The starting design is an antibody Fv set against a winged helix-turn-helix domain-containing protein from an unclassified Polynucleobacter.

Target: MQKNNRTSLGGGPLLNYARIFRVLGQESRLEVLNLIYLSGEDGIKPKEIIGKLGVDGGTLHFHLDRLRAFNLIVTKAGDPRGIYYPNNSALMELAGFFAPIQAEDKRDIALAA

Starting design: VH: EVQLQESGPSLVKPSQTLSLTCSVTGDSVTSNSGSWIRKFPGNKLEYMGYISISGGTYYHPSLKSRISITRDTSKNQYYLQLNSVTTEDTATYYCARNALEYWGQGTSVTVSS VL: DIVLTQSPATLSVTPGDSVSLSCRASQSISDYLHWYQQKSHESPRLLIKYADELESGIPSRFSGSGSGTDFTLSINSVETEDFGMYFCQQNYSGPHTFGGGTKLEIK

The two are predicted to dock like this:
Amino acid sequence: MQKNNRTSLGGGPLLNYARIFRVLGQESRLEVLNLIYLSGEDGIKPKEIIGKLGVDGGTLHFHLDRLRAFNLIVTKAGDPRGIYYPNNSALMELAGFFAPIQAEDKRDIALAA
Amino acid sequence: EVQLQESGPSLVKPSQTLSLTCSVTGDSVTSNSGSWIRKFPGNKLEYMGYISISGGTYYHPSLKSRISITRDTSKNQYYLQLNSVTTEDTATYYCARNALEYWGQGTSVTVSS
Amino acid sequence: DIVLTQSPATLSVTPGDSVSLSCRASQSISDYLHWYQQKSHESPRLLIKYADELESGIPSRFSGSGSGTDFTLSINSVETEDFGMYFCQQNYSGPHTFGGGTKLEIK
Repeated sequence: MQKNNRTSLGGGPLLNYARIFRVLGQESRLEVLNLIYLSGEDGIKPKEIIGKLGVDGGTLHFHLDRLRAFNLIVTKAGDPRGIYYPNNSALMELAGFFAPIQAEDKRDIALAA
Repeated sequence: EVQLQESGPSLVKPSQTLSLTCSVTGDSVTSNSGSWIRKFPGNKLEYMGYISISGGTYYHPSLKSRISITRDTSKNQYYLQLNSVTTEDTATYYCARNALEYWGQGTSVTVSS
Repeated sequence: DIVLTQSPATLSVTPGDSVSLSCRASQSISDYLHWYQQKSHESPRLLIKYADELESGIPSRFSGSGSGTDFTLSINSVETEDFGMYFCQQNYSGPHTFGGGTKLEIK
């Protein structure tokens, strides 16, 4: 458990992770996510993703909608340019799910139960 | 400046394999996807497929059983292989970047006994 | 497969005329519609991407409009170098498809 943050990426703990893993368990959607995360603070537009991956626009927007619904990517409010950005806090929470459990984390898990 | 150049045989016999090369300058084959398109007599264009920056491929369903798109990153080339050709495969063949912003000059291929 | 129907098949005009070319999709493709010009013995040249975005280096007399199923390429004051074939192409749904083309020819 990543300290007190392992319990959720926007919902109940283990059920939400299972749903996130199902979303990420498709190769082409994972390619889209990876490209967005590699774009960093600059972000990336759907047409740039299409140019790099070759995926059709309808499939791409379906993937983007699913990734955004699970809070794995974001857009900036009020920006009409359609730029997609990583959600770094979601990435860190997901990475923490797999982190080795420390002695102090073990105590925290026991107290939460 | 990105440039693409197709090369290969201009005449292929029925039932043989058509093999074409696309040489790319000004950009890496790993920086964008590559596509193959053909134009039949009578000005009909057909999108044949692509290879993504990760090496994944997409093929037109009607060609899927006999098409292969590959690349060589050290030579900076894309390849098209089309097996078991018939006279209906007679066309001008183009390579392009997947957004179809840059096209090669095209190579005319005749399939004839 | 998404079918793109271009009309008219042939358009005969005098230089200086303004024209519109139609592309109709068999189902909605949002704005994932692109326009190409191909002159004799040349490769296709991208004119308009995503229905209305003029490609860099393309003269401003070209413009595009539409969304969903109905799309238009407009040429304001046709010039002699504009004669040739015009194709629409969609990349909204696989397989990606092209329209049958419109031939723009001198009257």

All structures and binding changes here come from computation, with no laboratory measurement. Binder residues carry H: (heavy) or L: (light) and are numbered sequentially along each chain; target residues have no prefix.

The Fv straddles the target's Gly54–Asp56 loop and the flanking helices. H:Tyr50 and H:Asn98 rest on Gly54, H:Ile53 meets Leu53, and H:Ser54 hydrogen-bonds to Glu31. CDR-L3 runs along Asp56–Gly58, L:Tyr32 reaches Ile50 and His61, and CDR-L2 faces Lys47.

Problem 1. What follows from L:Tyr92 to Leu with L:Gly94 to Glu?

Solution. The pair is predicted to be deleterious. L:Tyr92 originally covers Gly57 and Gly58, while L:Gly94 grazes Asp56. The variant cannot be placed reliably, but losing the ring or bringing a carboxylate near Asp56 could each be costly.

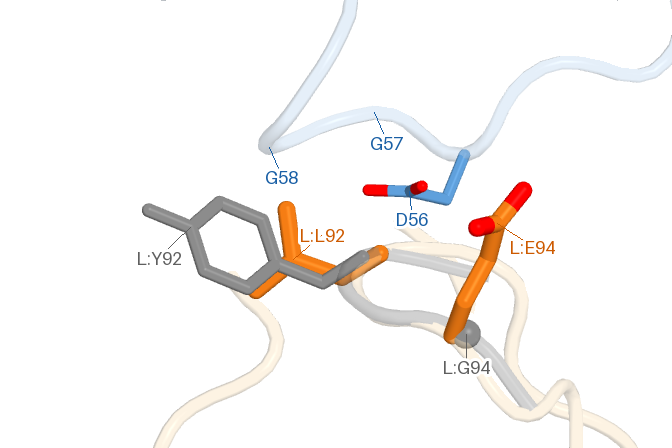
L:Tyr92 to Leu and L:Gly94 to Glu, old side chains gray and new ones orange, with target Asp56, Gly57 and Gly58 in blue. Here and below, any dashes link polar atoms that lie close in one sampled model; the text goes by what most predictions agree on, which may be fewer bonds.

Problem 2. How do L:Asn91 to Val and L:His96 to Ile fare?

Solution. They are predicted to be severely damaging, and the resulting pose is uncertain. In the incumbent, still the starting design, L:Asn91 shares a backbone hydrogen bond with Gly57 and L:His96 lies against Asp56. Branched hydrocarbons may suit this polar patch poorly.

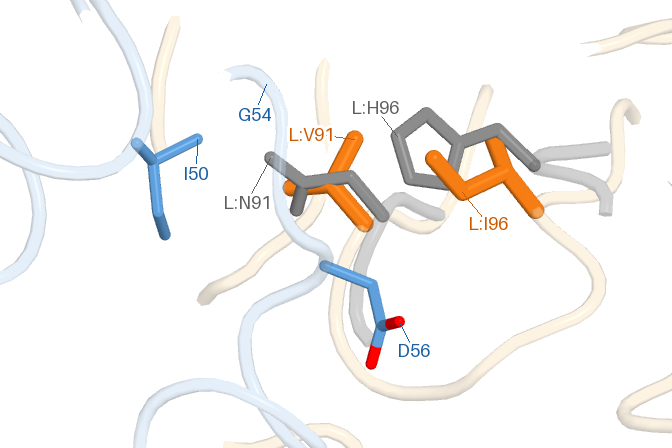
L:Asn91 to Val and L:His96 to Ile, beside Ile50, Gly54 and Asp56.

Problem 3. What about H:Ile53 to Gln with L:Asn91 to Thr?

Solution. This variant is predicted to be strongly deleterious. It alters residues that contact Leu53 and Gly57, and yields no dependable structure. Thr, like Val, branches near the backbone and might distort CDR-L3, though neither edit is tested alone.

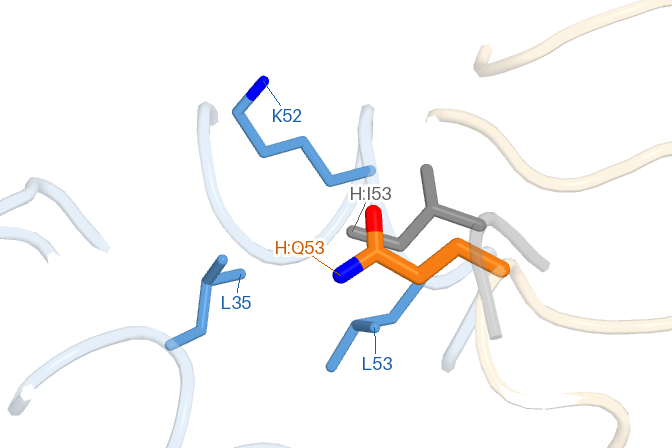
H:Ile53 to Gln, with Leu35, Lys52 and Leu53.

Problem 4. What does L:Tyr32 to Pro do?

Solution. The edit is predicted to be highly damaging. The tyrosine lies over Ile50 and Gly57 and hydrogen-bonds to His61. The new contacts are uncertain, but proline has neither the aromatic face nor the hydroxyl, and may also bend CDR-L1.

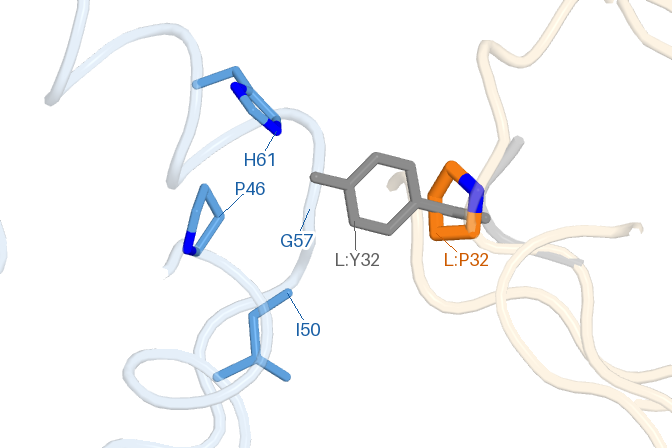
L:Tyr32 to Pro, overlaid on the earlier pose, with Pro46, Ile50, Gly57 and His61.

Problem 5. How do H:Gly56 to Ser, L:Ser93 to Ala and L:Gly94 to Ser compare with the incumbent?

Solution. Together they are predicted to be beneficial, and all three are kept. H:Ser56 hydrogen-bonds to Glu31, where glycine had no lasting contact. L:Ser94 turns a faint touch on Asp56 into a hydrogen bond, while L:Ala93 stays marginal. Small hydroxyls meeting carboxylates plausibly explain the gain.

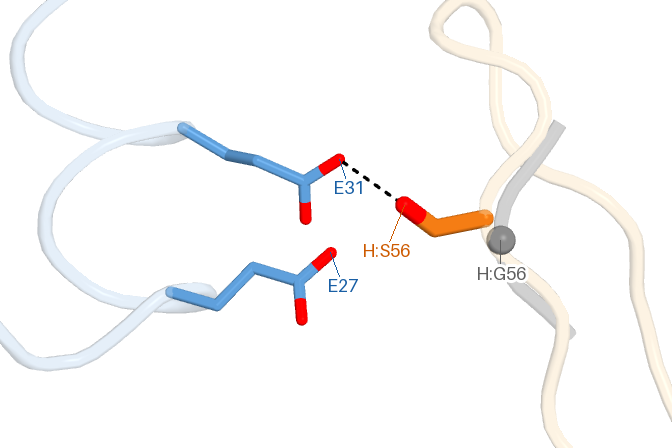
H:Gly56 to Ser, near Glu27 and Glu31.

Problem 6. What comes of H:Tyr50 to Trp plus H:Ser56 to Thr?

Solution. The combination is predicted to be deleterious. H:Trp50 stays on Gly54 and adds a bond to the Leu53 backbone, while H:Thr56 turns from Glu31 to Glu27. Despite other new contacts, CDR-H1 loses bonds from H:Ser31 to Lys52 and from H:Ser33 to Gly51, suggesting that the added bulk shifts the heavy chain.

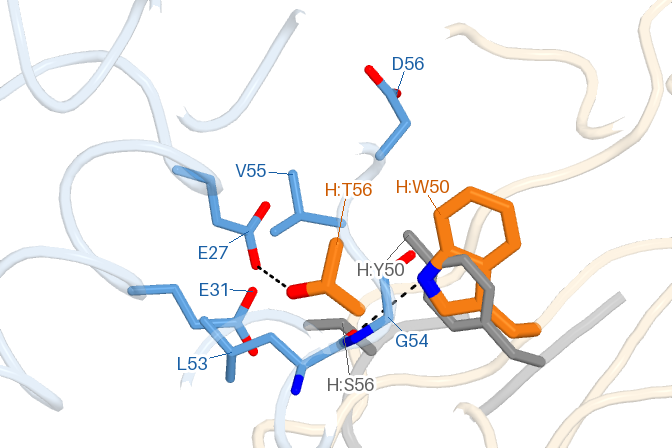
H:Tyr50 to Trp and H:Ser56 to Thr, with Glu27, Glu31 and Leu53 through Asp56.

Problem 7. And H:Ala99 to Ser with L:Ser94 to Tyr?

Solution. These are predicted to be very damaging, leaving no trustworthy pose. H:Ala99 only brushes Gly51, whereas L:Ser94 bonds to Asp56. Tyrosine's hydroxyl may reach too far to replace serine's, although the two edits' effects cannot be separated.

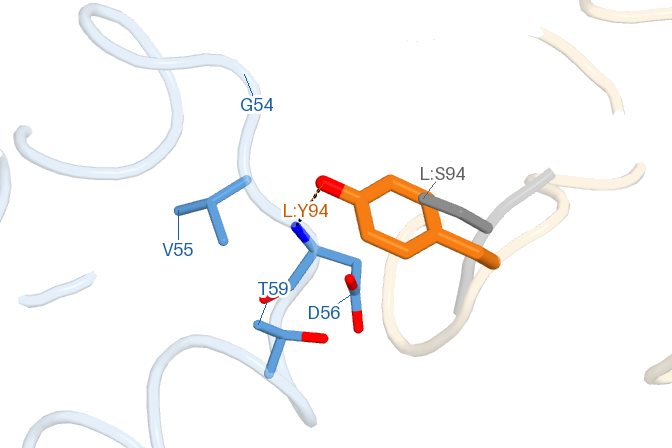
L:Ser94 to Tyr, beside Gly54, Val55, Asp56 and Thr59.

Problem 8. What is the effect of H:Ser31 to Lys, H:Tyr50 to His and H:Ser54 to Ala?

Solution. The set is predicted to be deleterious. H:Lys31 retains the backbone bond to Lys52, and H:His50 still meets Gly54. H:Ala54 touches Glu31 but gives up the hydrogen bond, and H:Ser33 loses its backbone pairing with Gly51. With nothing gained in return, either loss may matter.

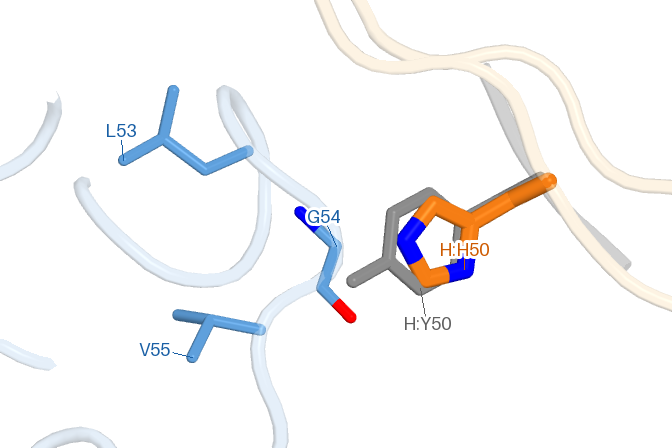
H:Tyr50 to His, with Leu53, Gly54 and Val55.

Problem 9. How does H:Asn32 to Tyr with H:Ser33 to Ala turn out?

Solution. It is predicted to be advantageous and becomes the incumbent. Where asparagine skimmed Gly51 and Lys52, H:Tyr32 lies against both and against Glu48, to which it also hydrogen-bonds. H:Ala33 sheds a side-chain bond to Gly51 but keeps the backbone bonds to Gly51 and Lys52. The ring's broader contact probably outweighs that loss.

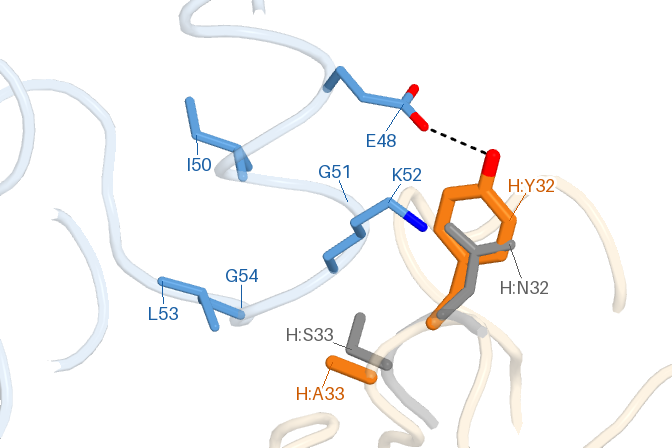
H:Asn32 to Tyr and H:Ser33 to Ala, with Glu48 and Ile50 through Gly54.

Problem 10. What results from H:Ile53 to Ser and L:Tyr50 to Arg?

Solution. The pair is predicted to be neutral, so the incumbent stands. H:Ser53 trades packing against Leu53 for an extra bond to the Lys52 backbone. L:Arg50 lets go of the like-charged Lys47. These changes may cancel, or each may be minor.

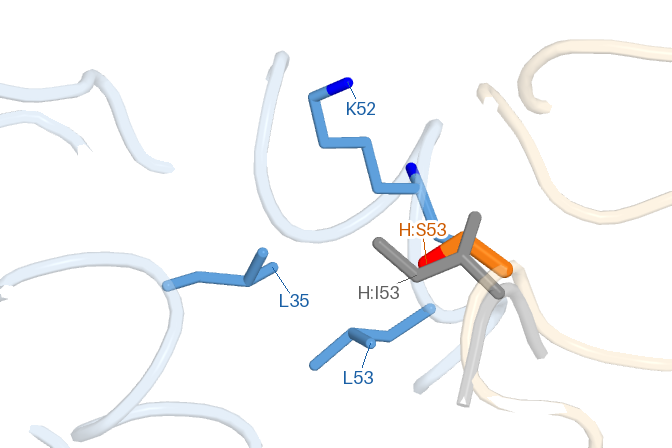
H:Ile53 to Ser, near Leu35, Lys52 and Leu53.

Problem 11. What happens with H:Ser54 to Phe?

Solution. This single edit is predicted to be beneficial and is carried forward. Serine's hydrogen bond to Glu31 goes, but the ring settles among Glu31, Asn34, Leu35, Leu38 and Leu53. H:Ala33 and H:Tyr50 also gain contact with Leu53. Covering this leucine-rich surface appears to be worth more than the polar bond.

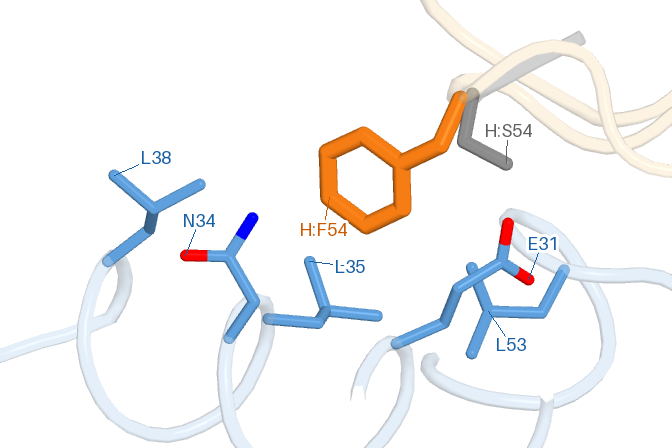
H:Ser54 to Phe, with Glu31, Asn34, Leu35, Leu38 and Leu53.

Problem 12. How does L:Tyr50 to Arg fare alone?

Solution. It is predicted to be tolerated, without gain, and is not adopted. Arginine hardly reaches Lys47, against which tyrosine rested, and the salt bridge from L:Asp31 to Lys47 disappears. This edge seems to contribute little.

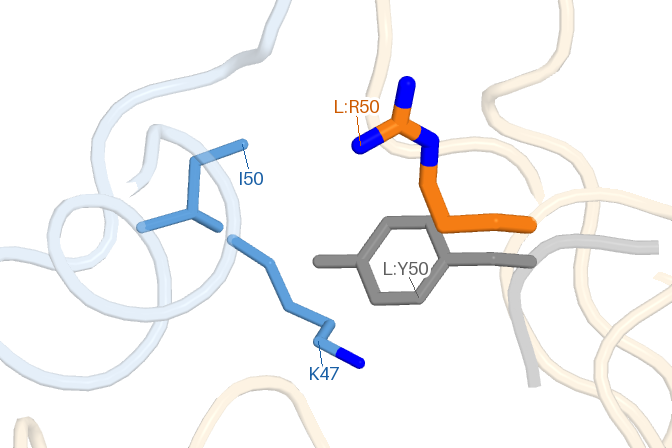
L:Tyr50 to Arg, beside Lys47 and Ile50.

Problem 13. What do H:Ala33 to Leu, L:Tyr50 to Asp and L:Ser94 to Lys do together?

Solution. They are predicted to be strongly deleterious. H:Leu33 touches Lys52 and Leu53 but forfeits both backbone bonds, and H:Tyr32 comes away from Glu48 and Gly51. L:Asp50 still meets Lys47, and L:Lys94 now bonds to Asp56 through its backbone. Leucine may wedge CDR-H1 off the helix, a cost that new bonds from H:Tyr50 apparently cannot repay.

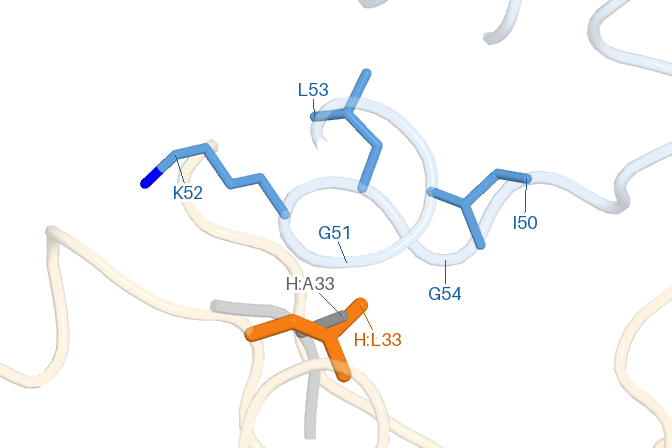
H:Ala33 to Leu, with Ile50 through Gly54.

Problem 14. What about H:Ser52 to Met with H:Ile53 to Leu?

Solution. The variant is predicted to be damaging. H:Met52 exchanges a hydrogen bond to Glu31 for packing there and on Ser28, and H:Leu53 redirects its backbone bond from Lys52 to Glu31. Neighbouring backbone groups also engage Glu31, but H:Ser31 loses Lys52 and H:Tyr32 loses Glu48. CDR-H2 seems to rearrange at CDR-H1's expense.

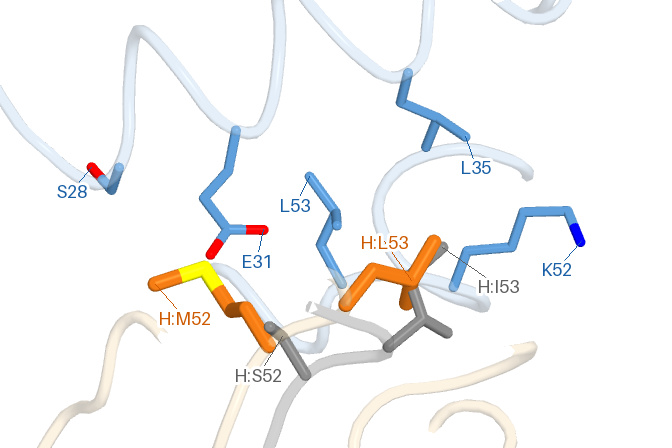
H:Ser52 to Met and H:Ile53 to Leu, with Ser28, Glu31, Leu35, Lys52 and Leu53.

Problem 15. What does L:Tyr50 to Asp do by itself?

Solution. It is predicted to be neutral, and tyrosine stays. L:Asp50 forms a salt bridge with Lys47 while L:Glu53 loses its own, apparently an even trade. This suggests that the other two edits account for the loss in Problem 13.

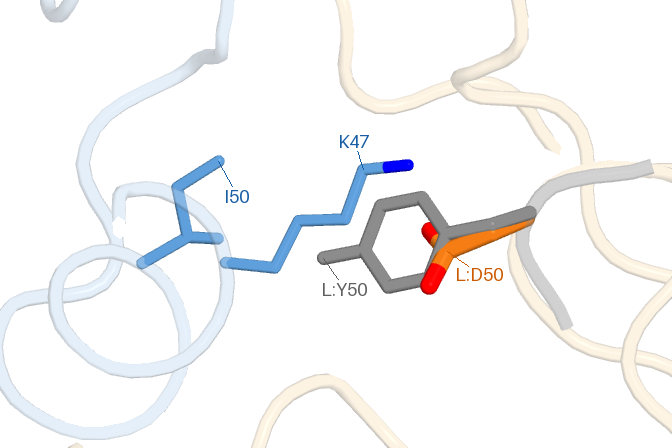
L:Tyr50 to Asp, near Lys47 and Ile50.

Problem 16. How do H:Ser52 to Asn and L:Asp31 to Gly compare with the incumbent?

Solution. They are predicted to be advantageous, and both are kept. Like serine, H:Asn52 bonds to Glu31 and touches Leu53. L:Gly31 abandons the salt bridge to Lys47, and some heavy-chain packing on Leu53 and Val55 fades. The contacts do not explain this gain.

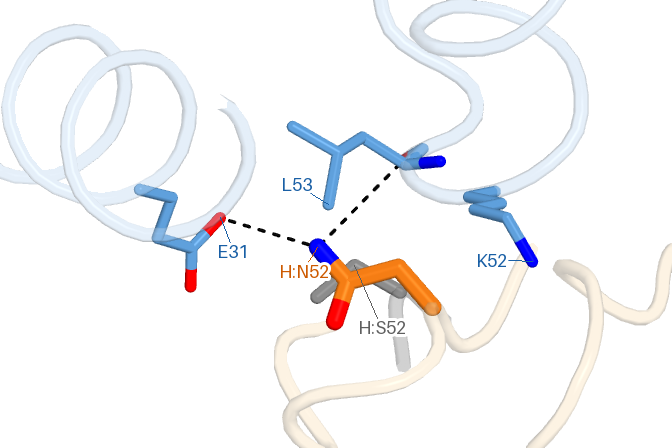
H:Ser52 to Asn, with Glu31, Lys52 and Leu53.

That variant is the best overall, with a confidently modelled interface and a large predicted advantage over the start.

Final design: VH: EVQLQESGPSLVKPSQTLSLTCSVTGDSVTSYAGSWIRKFPGNKLEYMGYINIFGSTYYHPSLKSRISITRDTSKNQYYLQLNSVTTEDTATYYCARNALEYWGQGTSVTVSS VL: DIVLTQSPATLSVTPGDSVSLSCRASQSISGYLHWYQQKSHESPRLLIKYADELESGIPSRFSGSGSGTDFTLSINSVETEDFGMYFCQQNYASPHTFGGGTKLEIK

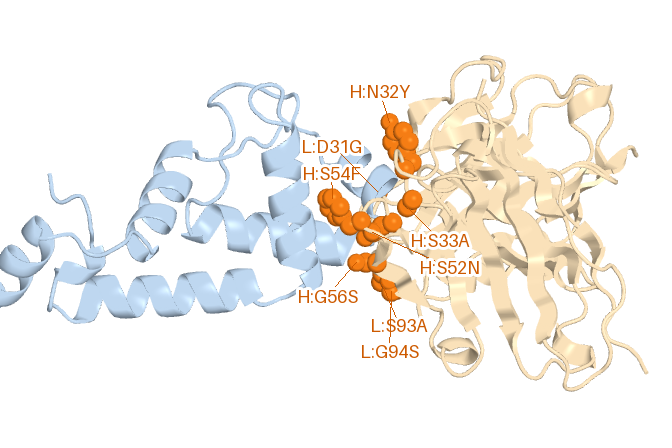
The final complex, target pale blue and binder pale orange, with side chains that differ from the start as orange spheres.

For this target, the predictions favor aromatic rings on the helices: H:Phe54 on the Leu35, Leu38 and Leu53 patch, L:Tyr32 at Ile50 and His61, and H:Tyr32 by Glu48. Single edits support the first two. They also favor compact hydrogen-bond donors at the acidic sites, with H:Asn52 and H:Ser56 facing Glu31 and L:Ser94 facing Asp56, though each arrives alongside other edits.

Backbone bonds tie H:Ser31, H:Ala33 and H:Ile53 to the Gly51–Lys52 stretch, and L:Asn91 and L:Tyr92 to Gly57–Gly58. The predictions favor preserving these, keeping H:33 small and retaining H:Tyr50 over Gly54, while L:50, opposite Lys47, accepts either charge. They disfavor proline at L:32 and, on the evidence of combined edits, branching near the backbone at L:91, large side chains at L:94, and CDR-H2 bulk that loosens CDR-H1.